Engineer: The target is a thioredoxin family protein from Listeria.

Target sequence: MEIWQKTQFEQQLAERRDFILYFYTPTCGVCQLAGQLIEFVEAAQPERHFAKADLNFFPDVAEQHHIRSVPALLKYQNGQLQKISYELNNVTSIFEFVTAD

Starting minibinder sequence: MSRLEEKREEYKELAAEFLRFVVENKDKMSAKQRRLDDRIQDLMIEAAQGDIERALREAERFLDEHKDELTEAQLKFLRKFIRILEELIELLD

In silico complex, binder last:
Amino acid sequence: MEIWQKTQFEQQLAERRDFILYFYTPTCGVCQLAGQLIEFVEAAQPERHFAKADLNFFPDVAEQHHIRSVPALLKYQNGQLQKISYELNNVTSIFEFVTAD
Amino acid sequence: MSRLEEKREEYKELAAEFLRFVVENKDKMSAKQRRLDDRIQDLMIEAAQGDIERALREAERFLDEHKDELTEAQLKFLRKFIRILEELIELLD
């Protein structure tokens, strides 16, 4: 899973891209498991663009979208946030979240 | 890529294959078959959390206890899963 800096995220918004963005922090104990489950879903969905980012470097995004905690999974379509999931402990639920268009 | 990294990629690919199979066949499975798939997912999660030896023992027990109840696809997945876990343990020693 590709790691994004803020400039890559901003480019994706400007280009009105579809993507799945996983927010974590280095101090989040459960984020390692959530990240591994999301990687299984990424491998199962090679046509979709997945990325991860450290939420500490995205305070404006956290405030704008009312991101309550990490791990958080965000689905963007045409550069617009569509939905957020915080329930990232079940790989099938993550898969259904990612693929529900 | 190291042998360990290659085997970890192989594990992720197997997990993805299983996940696609479960989702594609969800409406075709009996309630019993869905519960067996849920158990297999739990084993997969346990291995991803780094408890590979425990996941291996539980997978072997699950296969032995349920082999007559599992589909050919579930059996094939479980046997590949067990082999990958055995190889990961050897590479981590």

Analyst: Every structure and effect here comes from computational prediction, with nothing measured in a lab.

Engineer: The first step is Q41F, in the binder's second helix. The starting design has no reliable docking, so Gln41 has no contacts to assign. Does the mutation reduce the binder's hold?

Analyst: No, the predicted hold becomes far firmer, and this design is now the incumbent. Phe41 rests against the target's Val91, probably supplying a hydrophobic anchor that polar glutamine could not.

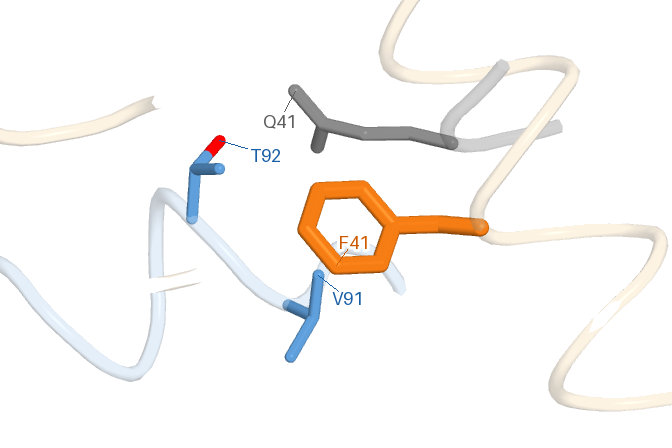
Q41F near target Val91 and Thr92, with the old side chain gray, the new one orange and target residues blue. Only one of the repeated predictions is pictured each time, with dashes for its possible hydrogen bonds; some don't hold up in repeat predictions, and the text doesn't count them.

Engineer: On the same helix, Ile45 lies against the target's Leu37 and Phe40. Does I45M enhance binding?

Analyst: No, it greatly reduces predicted binding, so Ile45 stays. Methionine keeps both partners and reaches the target's Gln36, while binder Ala48 loses its packing there. The longer side chain may crowd this spot.

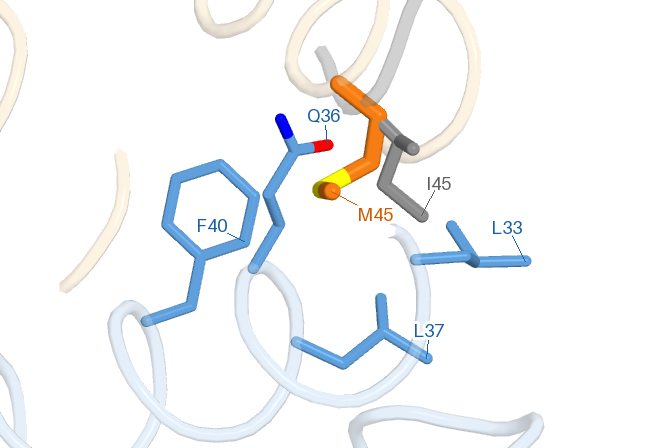
I45M with target Leu33, Gln36, Leu37 and Phe40.

Engineer: Val22, in the binder's first helix, grazes the target's Thr92. Does V22Y hold on more tightly?

Analyst: Seemingly not; its modelled grip loosens sharply, and Val22 stays. Tyrosine makes fuller contact with Thr92, so the contacts alone don't explain the loss.

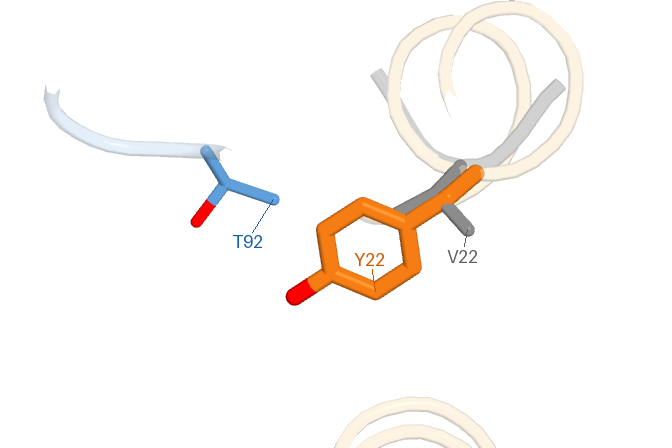
V22Y beside target Thr92.

Engineer: Arg20, also in the first helix, brushes the target's Ala43 and Ala44. Does R20Q weaken the hold?

Analyst: Yes, the predicted hold is reduced, and the mutation is dropped. Glutamine only skims the target's Ala44, Gln45 and Phe95, and binder Leu19 comes off Ala44. That lost packing may be the cost.

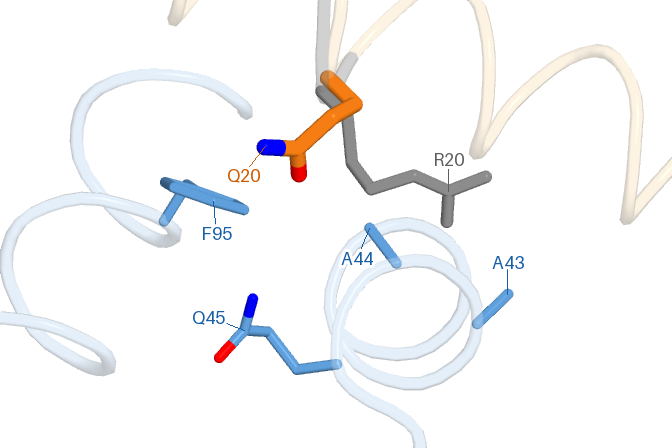
R20Q with target Ala43, Ala44, Gln45 and Phe95.

Engineer: Does R20E, reversing the charge of that same lightly touching arginine, enhance binding?

Analyst: No, it reduces computed binding, so Arg20 remains. Glutamate settles against the target's Ala44, but binder Leu19 again loses that contact. Both replacements may disturb how the neighbouring leucine sits.

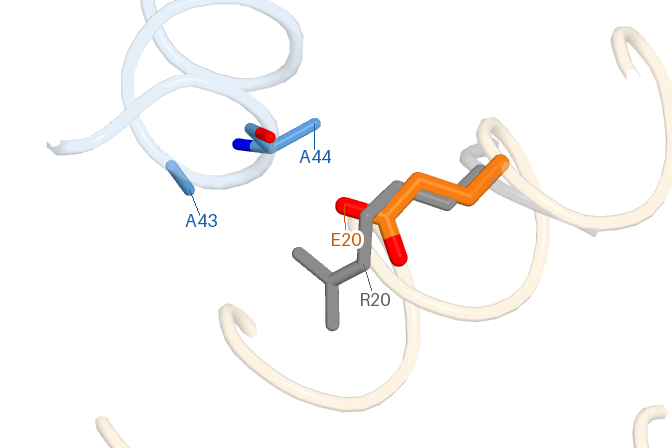
R20E beside target Ala43 and Ala44.

Engineer: Lys12, in the first helix, just reaches the target's Ala43. Does K12L grip more tightly?

Analyst: Seemingly yes; predicted binding improves, and K12L joins Q41F in the incumbent. Leucine nestles against the target's Phe40 and Ala43, a nonpolar patch that likely suits it better than a charged lysine.

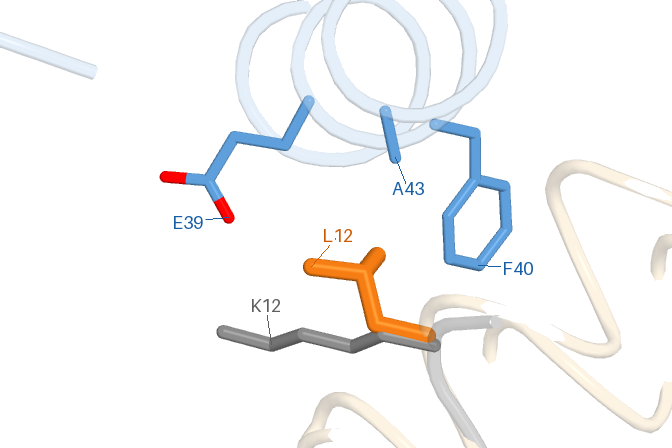
K12L with target Glu39, Phe40 and Ala43.

Engineer: Met44, in the second helix, also leans on the target's Phe40. Does M44V reduce the hold?

Analyst: Yes, the predicted hold drops steeply, so Met44 stays. Valine still meets Phe40, and binder Arg20 and Lys26 gain contacts with the target's Phe95 and Glu96, respectively. Perhaps a short, beta-branched residue covers the ring less well or suits the helix poorly.

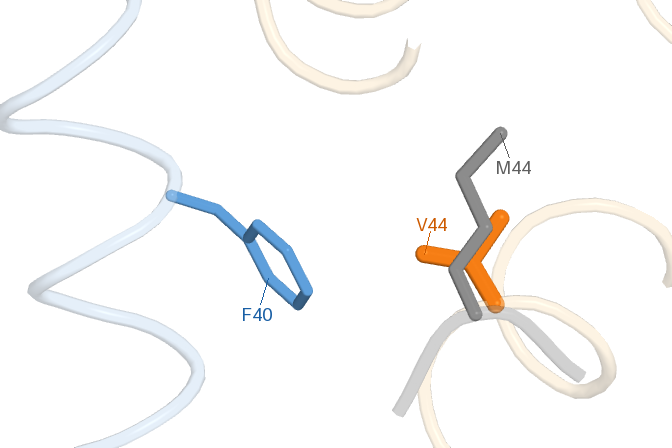
M44V beside target Phe40.

Engineer: With Leu12 in place, binder Ile45 contacts the target's Leu33 and Leu37. Does I45M enhance binding in this background?

Analyst: No, predicted binding again falls a long way, and the incumbent stands. Methionine meets the target's Gln36, Leu37 and Phe40 as before, which suggests a local misfit regardless of the change at binder position 12.

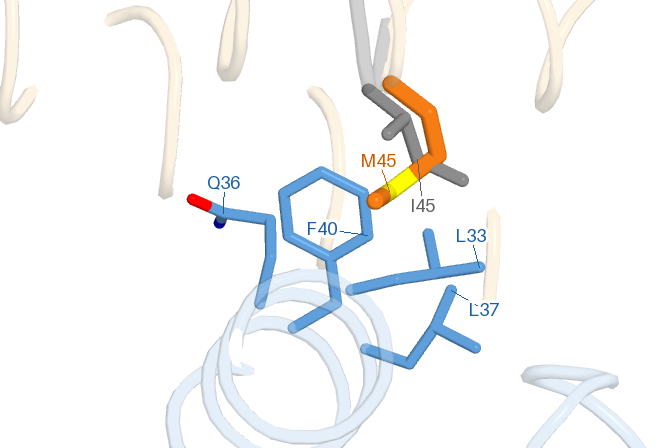
I45M amid target Leu33, Gln36, Leu37 and Phe40.

Engineer: Binder Arg20 now lies against the target's Ala44 and hydrogen-bonds to its backbone, while Asp38, in the second helix, grazes the target's Asn90. Does R20K/D38S hold more tightly?

Analyst: Seemingly not; its modelled grip loosens, and neither mutation is kept. Lysine retains the packing without the hydrogen bond, and serine finds no lasting partner. Either loss could be responsible.

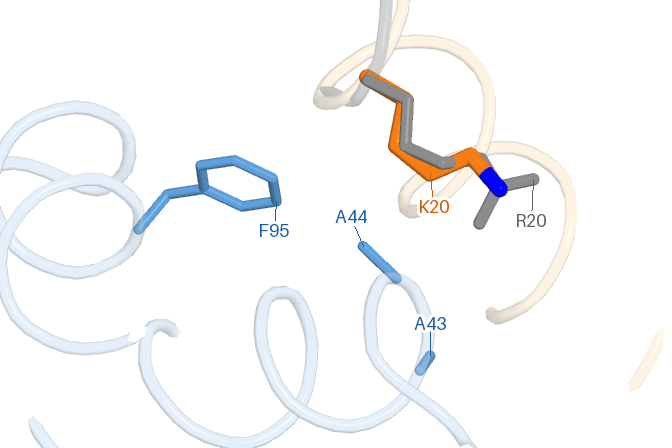
R20K with target Ala43, Ala44 and Phe95.

Engineer: Binder Phe41 sits on the target's Val91, and Ile45 on the target's Leu33 and Leu37. Does F41W/I45V reduce the hold?

Analyst: No, the predicted hold is about the same, and the incumbent stays. Tryptophan spans the target's Phe40 and Val91, and valine meets its Leu33 and Gln36. Binder Leu12 and Arg20 lose their packing on target Ala43 and Ala44, so gains and losses may cancel.

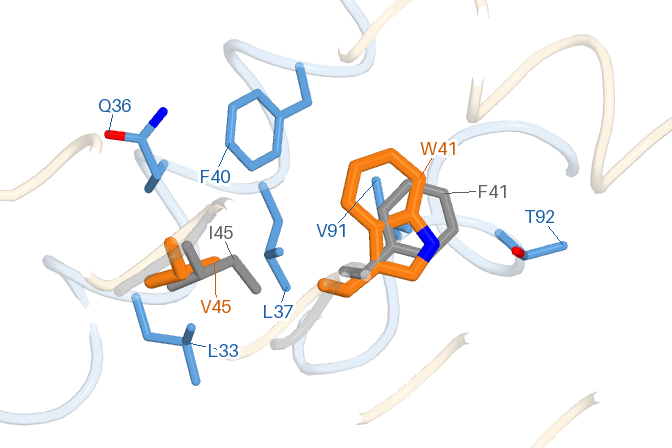
F41W/I45V with target Leu33, Gln36, Leu37, Phe40, Val91 and Thr92.

Engineer: Further along the second helix, Ala48 rests on the target's Gln36, and Gln49 brushes the target's Gln32 and Leu33. Does A48G/Q49N enhance binding?

Analyst: Yes, it enhances predicted binding, and both mutations enter the incumbent. Gly48 only skims Gln36, but Asn49 hydrogen-bonds to Gln32, and the backbone of binder Ile45 gains a hydrogen bond to Gln36. Smaller residues may let these polar groups approach, though neither mutation can be credited alone.

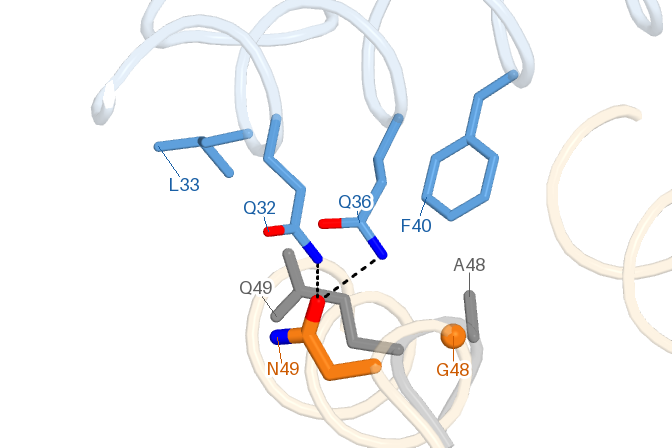
A48G/Q49N with target Gln32, Leu33, Gln36 and Phe40.

Engineer: Binder Leu12 contacts the target's Phe40 and Ala43. Does L12F hold on more tightly?

Analyst: Seemingly not; its computed grip is far looser, so Leu12 stays. Phenylalanine keeps only Phe40, and binder Met44 loses contact with that residue. The rigid ring probably upsets the packing they share.

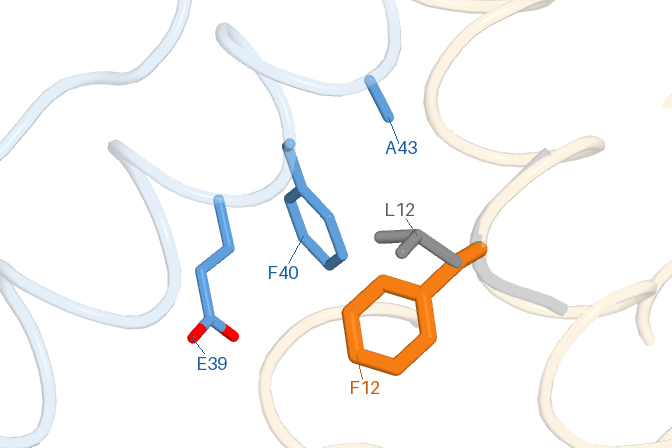
L12F with target Glu39, Phe40 and Ala43.

Engineer: Binder Ile45 now touches the target's Leu33, Leu37 and Phe40, besides its backbone bond to Gln36. Does I45A reduce the hold?

Analyst: No, the predicted hold becomes firmer, and I45A is carried forward. Alanine fits against the target's Gln36, Leu37 and Phe40, and binder Tyr11 gains Gln36. Binder Leu12, Leu19 and Arg20 give up packing on target Ala43, Phe40 and Ala44, respectively. A small residue may let the helix seat better, consistent with methionine's poor showing.

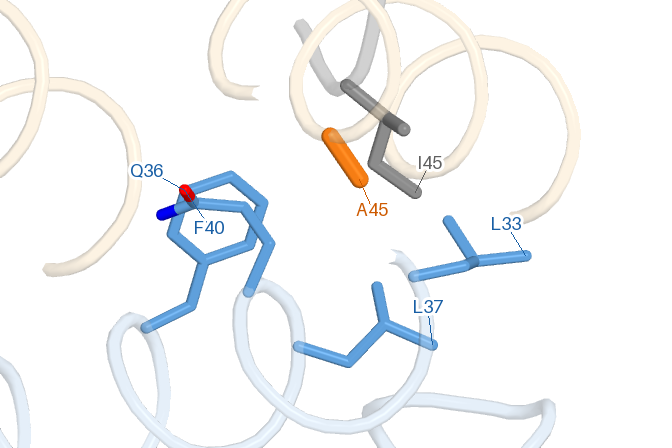
I45A with target Leu33, Gln36, Leu37 and Phe40.

Engineer: Ala15, in the first helix, lies on the target's Phe40, and Glu46, in the second, grazes the target's Leu33. Does A15G/E46D enhance binding?

Analyst: No, predicted binding is essentially unaltered, and the pair is not kept. Glycine only brushes Phe40, and aspartate still grazes Leu33. Binder Leu19 and Ala45 lose target Ala44 and Phe40, respectively; the contacts don't explain why this costs so little.

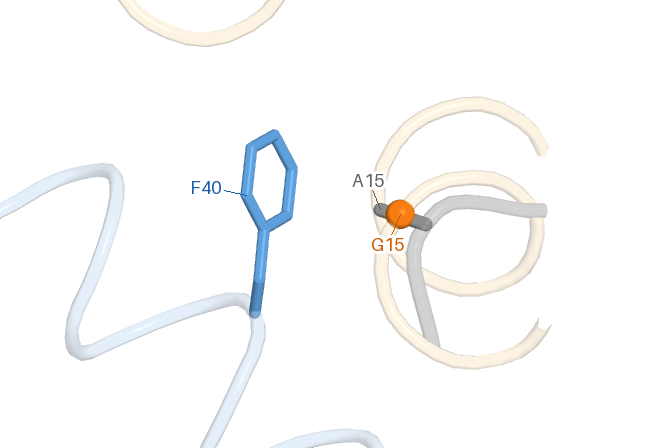
A15G beside target Phe40.

Engineer: Binder Asn49 now rests against the target's Gln32. Does N49K grip more tightly?

Analyst: Seemingly not; its modelled grip stays similar, and Asn49 remains. Lysine meets Gln32 too, suggesting that this position accepts different polar side chains.

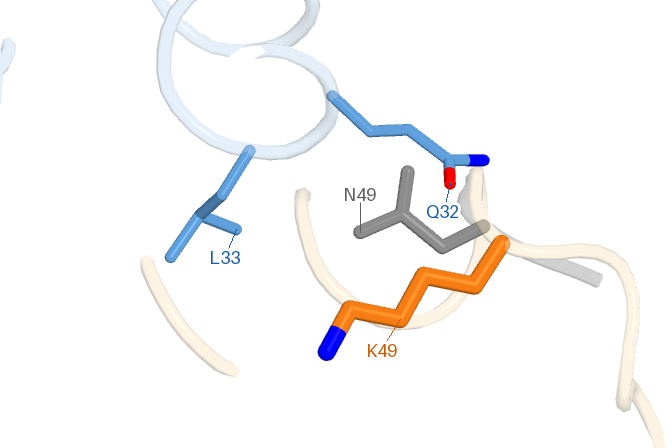
N49K with target Gln32 and Leu33.

Engineer: In the first helix, Leu12 touches the target's Phe40, and Ala16 the target's Ala43 and Ala44. Does L12V/A16F reduce the hold?

Analyst: Yes, the predicted hold is greatly reduced, and the incumbent stands. No reliable docking remains, so there are no contacts to read. Phenylalanine may not fit opposite the two alanines, but shortening Leu12 could also matter.

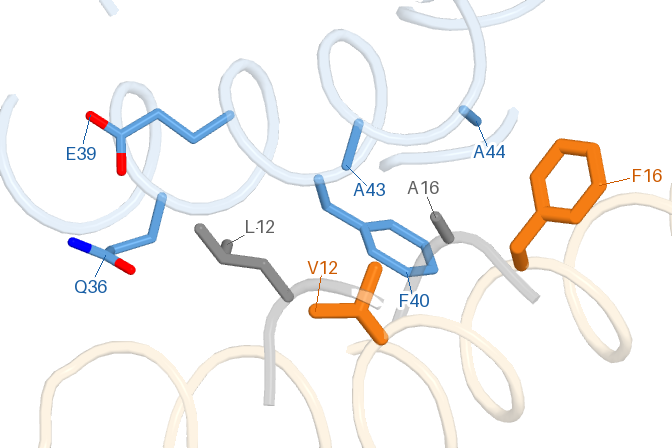
L12V/A16F with target Gln36, Glu39, Phe40, Ala43 and Ala44.

Engineer: Binder Ala15 still lies on the target's Phe40. Does A15Y enhance binding?

Analyst: No, it sharply reduces predicted binding, so Ala15 stays. Tyrosine reaches the target's Phe40 and Val91, and binder Leu12 and Phe41 gain target Ala43 and Thr92. However, binder Met44 loses Phe40, and binder Tyr11 and Ala45 lose target Gln36. The large ring probably pushes its neighbours out of place.

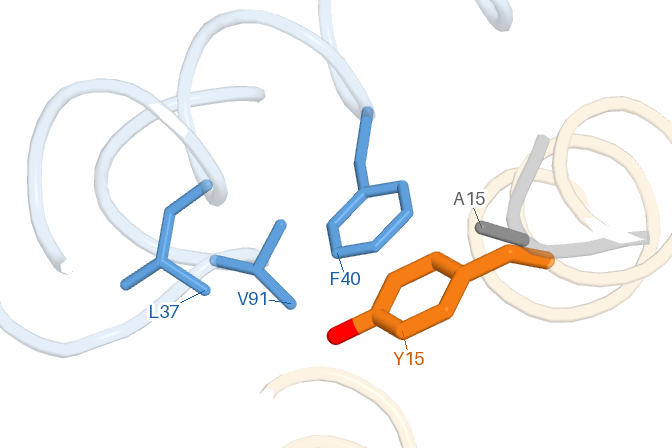
A15Y with target Leu37, Phe40 and Val91.

Engineer: Which design is best overall?

Analyst: The incumbent, K12L/Q41F/I45A/A48G/Q49N, is predicted to bind far better than the start, with a confidently modelled interface.

Final sequence: MSRLEEKREEYLELAAEFLRFVVENKDKMSAKQRRLDDRIFDLMAEAGNGDIERALREAERFLDEHKDELTEAQLKFLRKFIRILEELIELLD

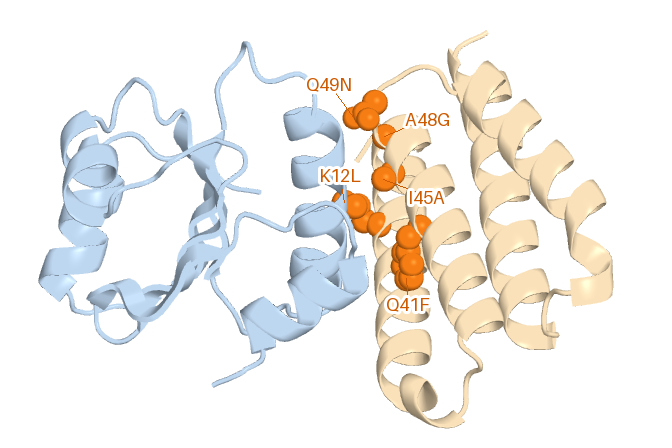
The whole final complex, with the target pale blue, the binder pale orange and side chains that differ from the start as orange spheres.

Engineer: What does this target want from a binder?

Analyst: The predictions favor close nonpolar packing around the target's Phe40, supplied by binder Tyr11, Leu12, Ala15, Met44 and Ala45. They prefer leucine to lysine or phenylalanine at binder position 12, and methionine to valine at 44. An aromatic residue at 41 meets the target's Val91. Binder Leu19 and Val23, never varied, extend this surface to the target's Phe95, with Leu19 also covering its Val41, Ala44, Val91 and Thr92.

Around that core, binder Lys26 forms a salt bridge with target Glu96, Asp38 hydrogen-bonds to target Asn90, and a polar residue at 49 meets target Gln32. Arginine fares best among the residues tried at binder position 20, although it is not a final contact.

The predictions also favor small residues at binder positions 15 and 45, and possibly 16 and 48, which change only in paired mutations. They disfavor tyrosine at 15 or 22 and methionine at 45, where reaching more of the target comes with much weaker predicted binding.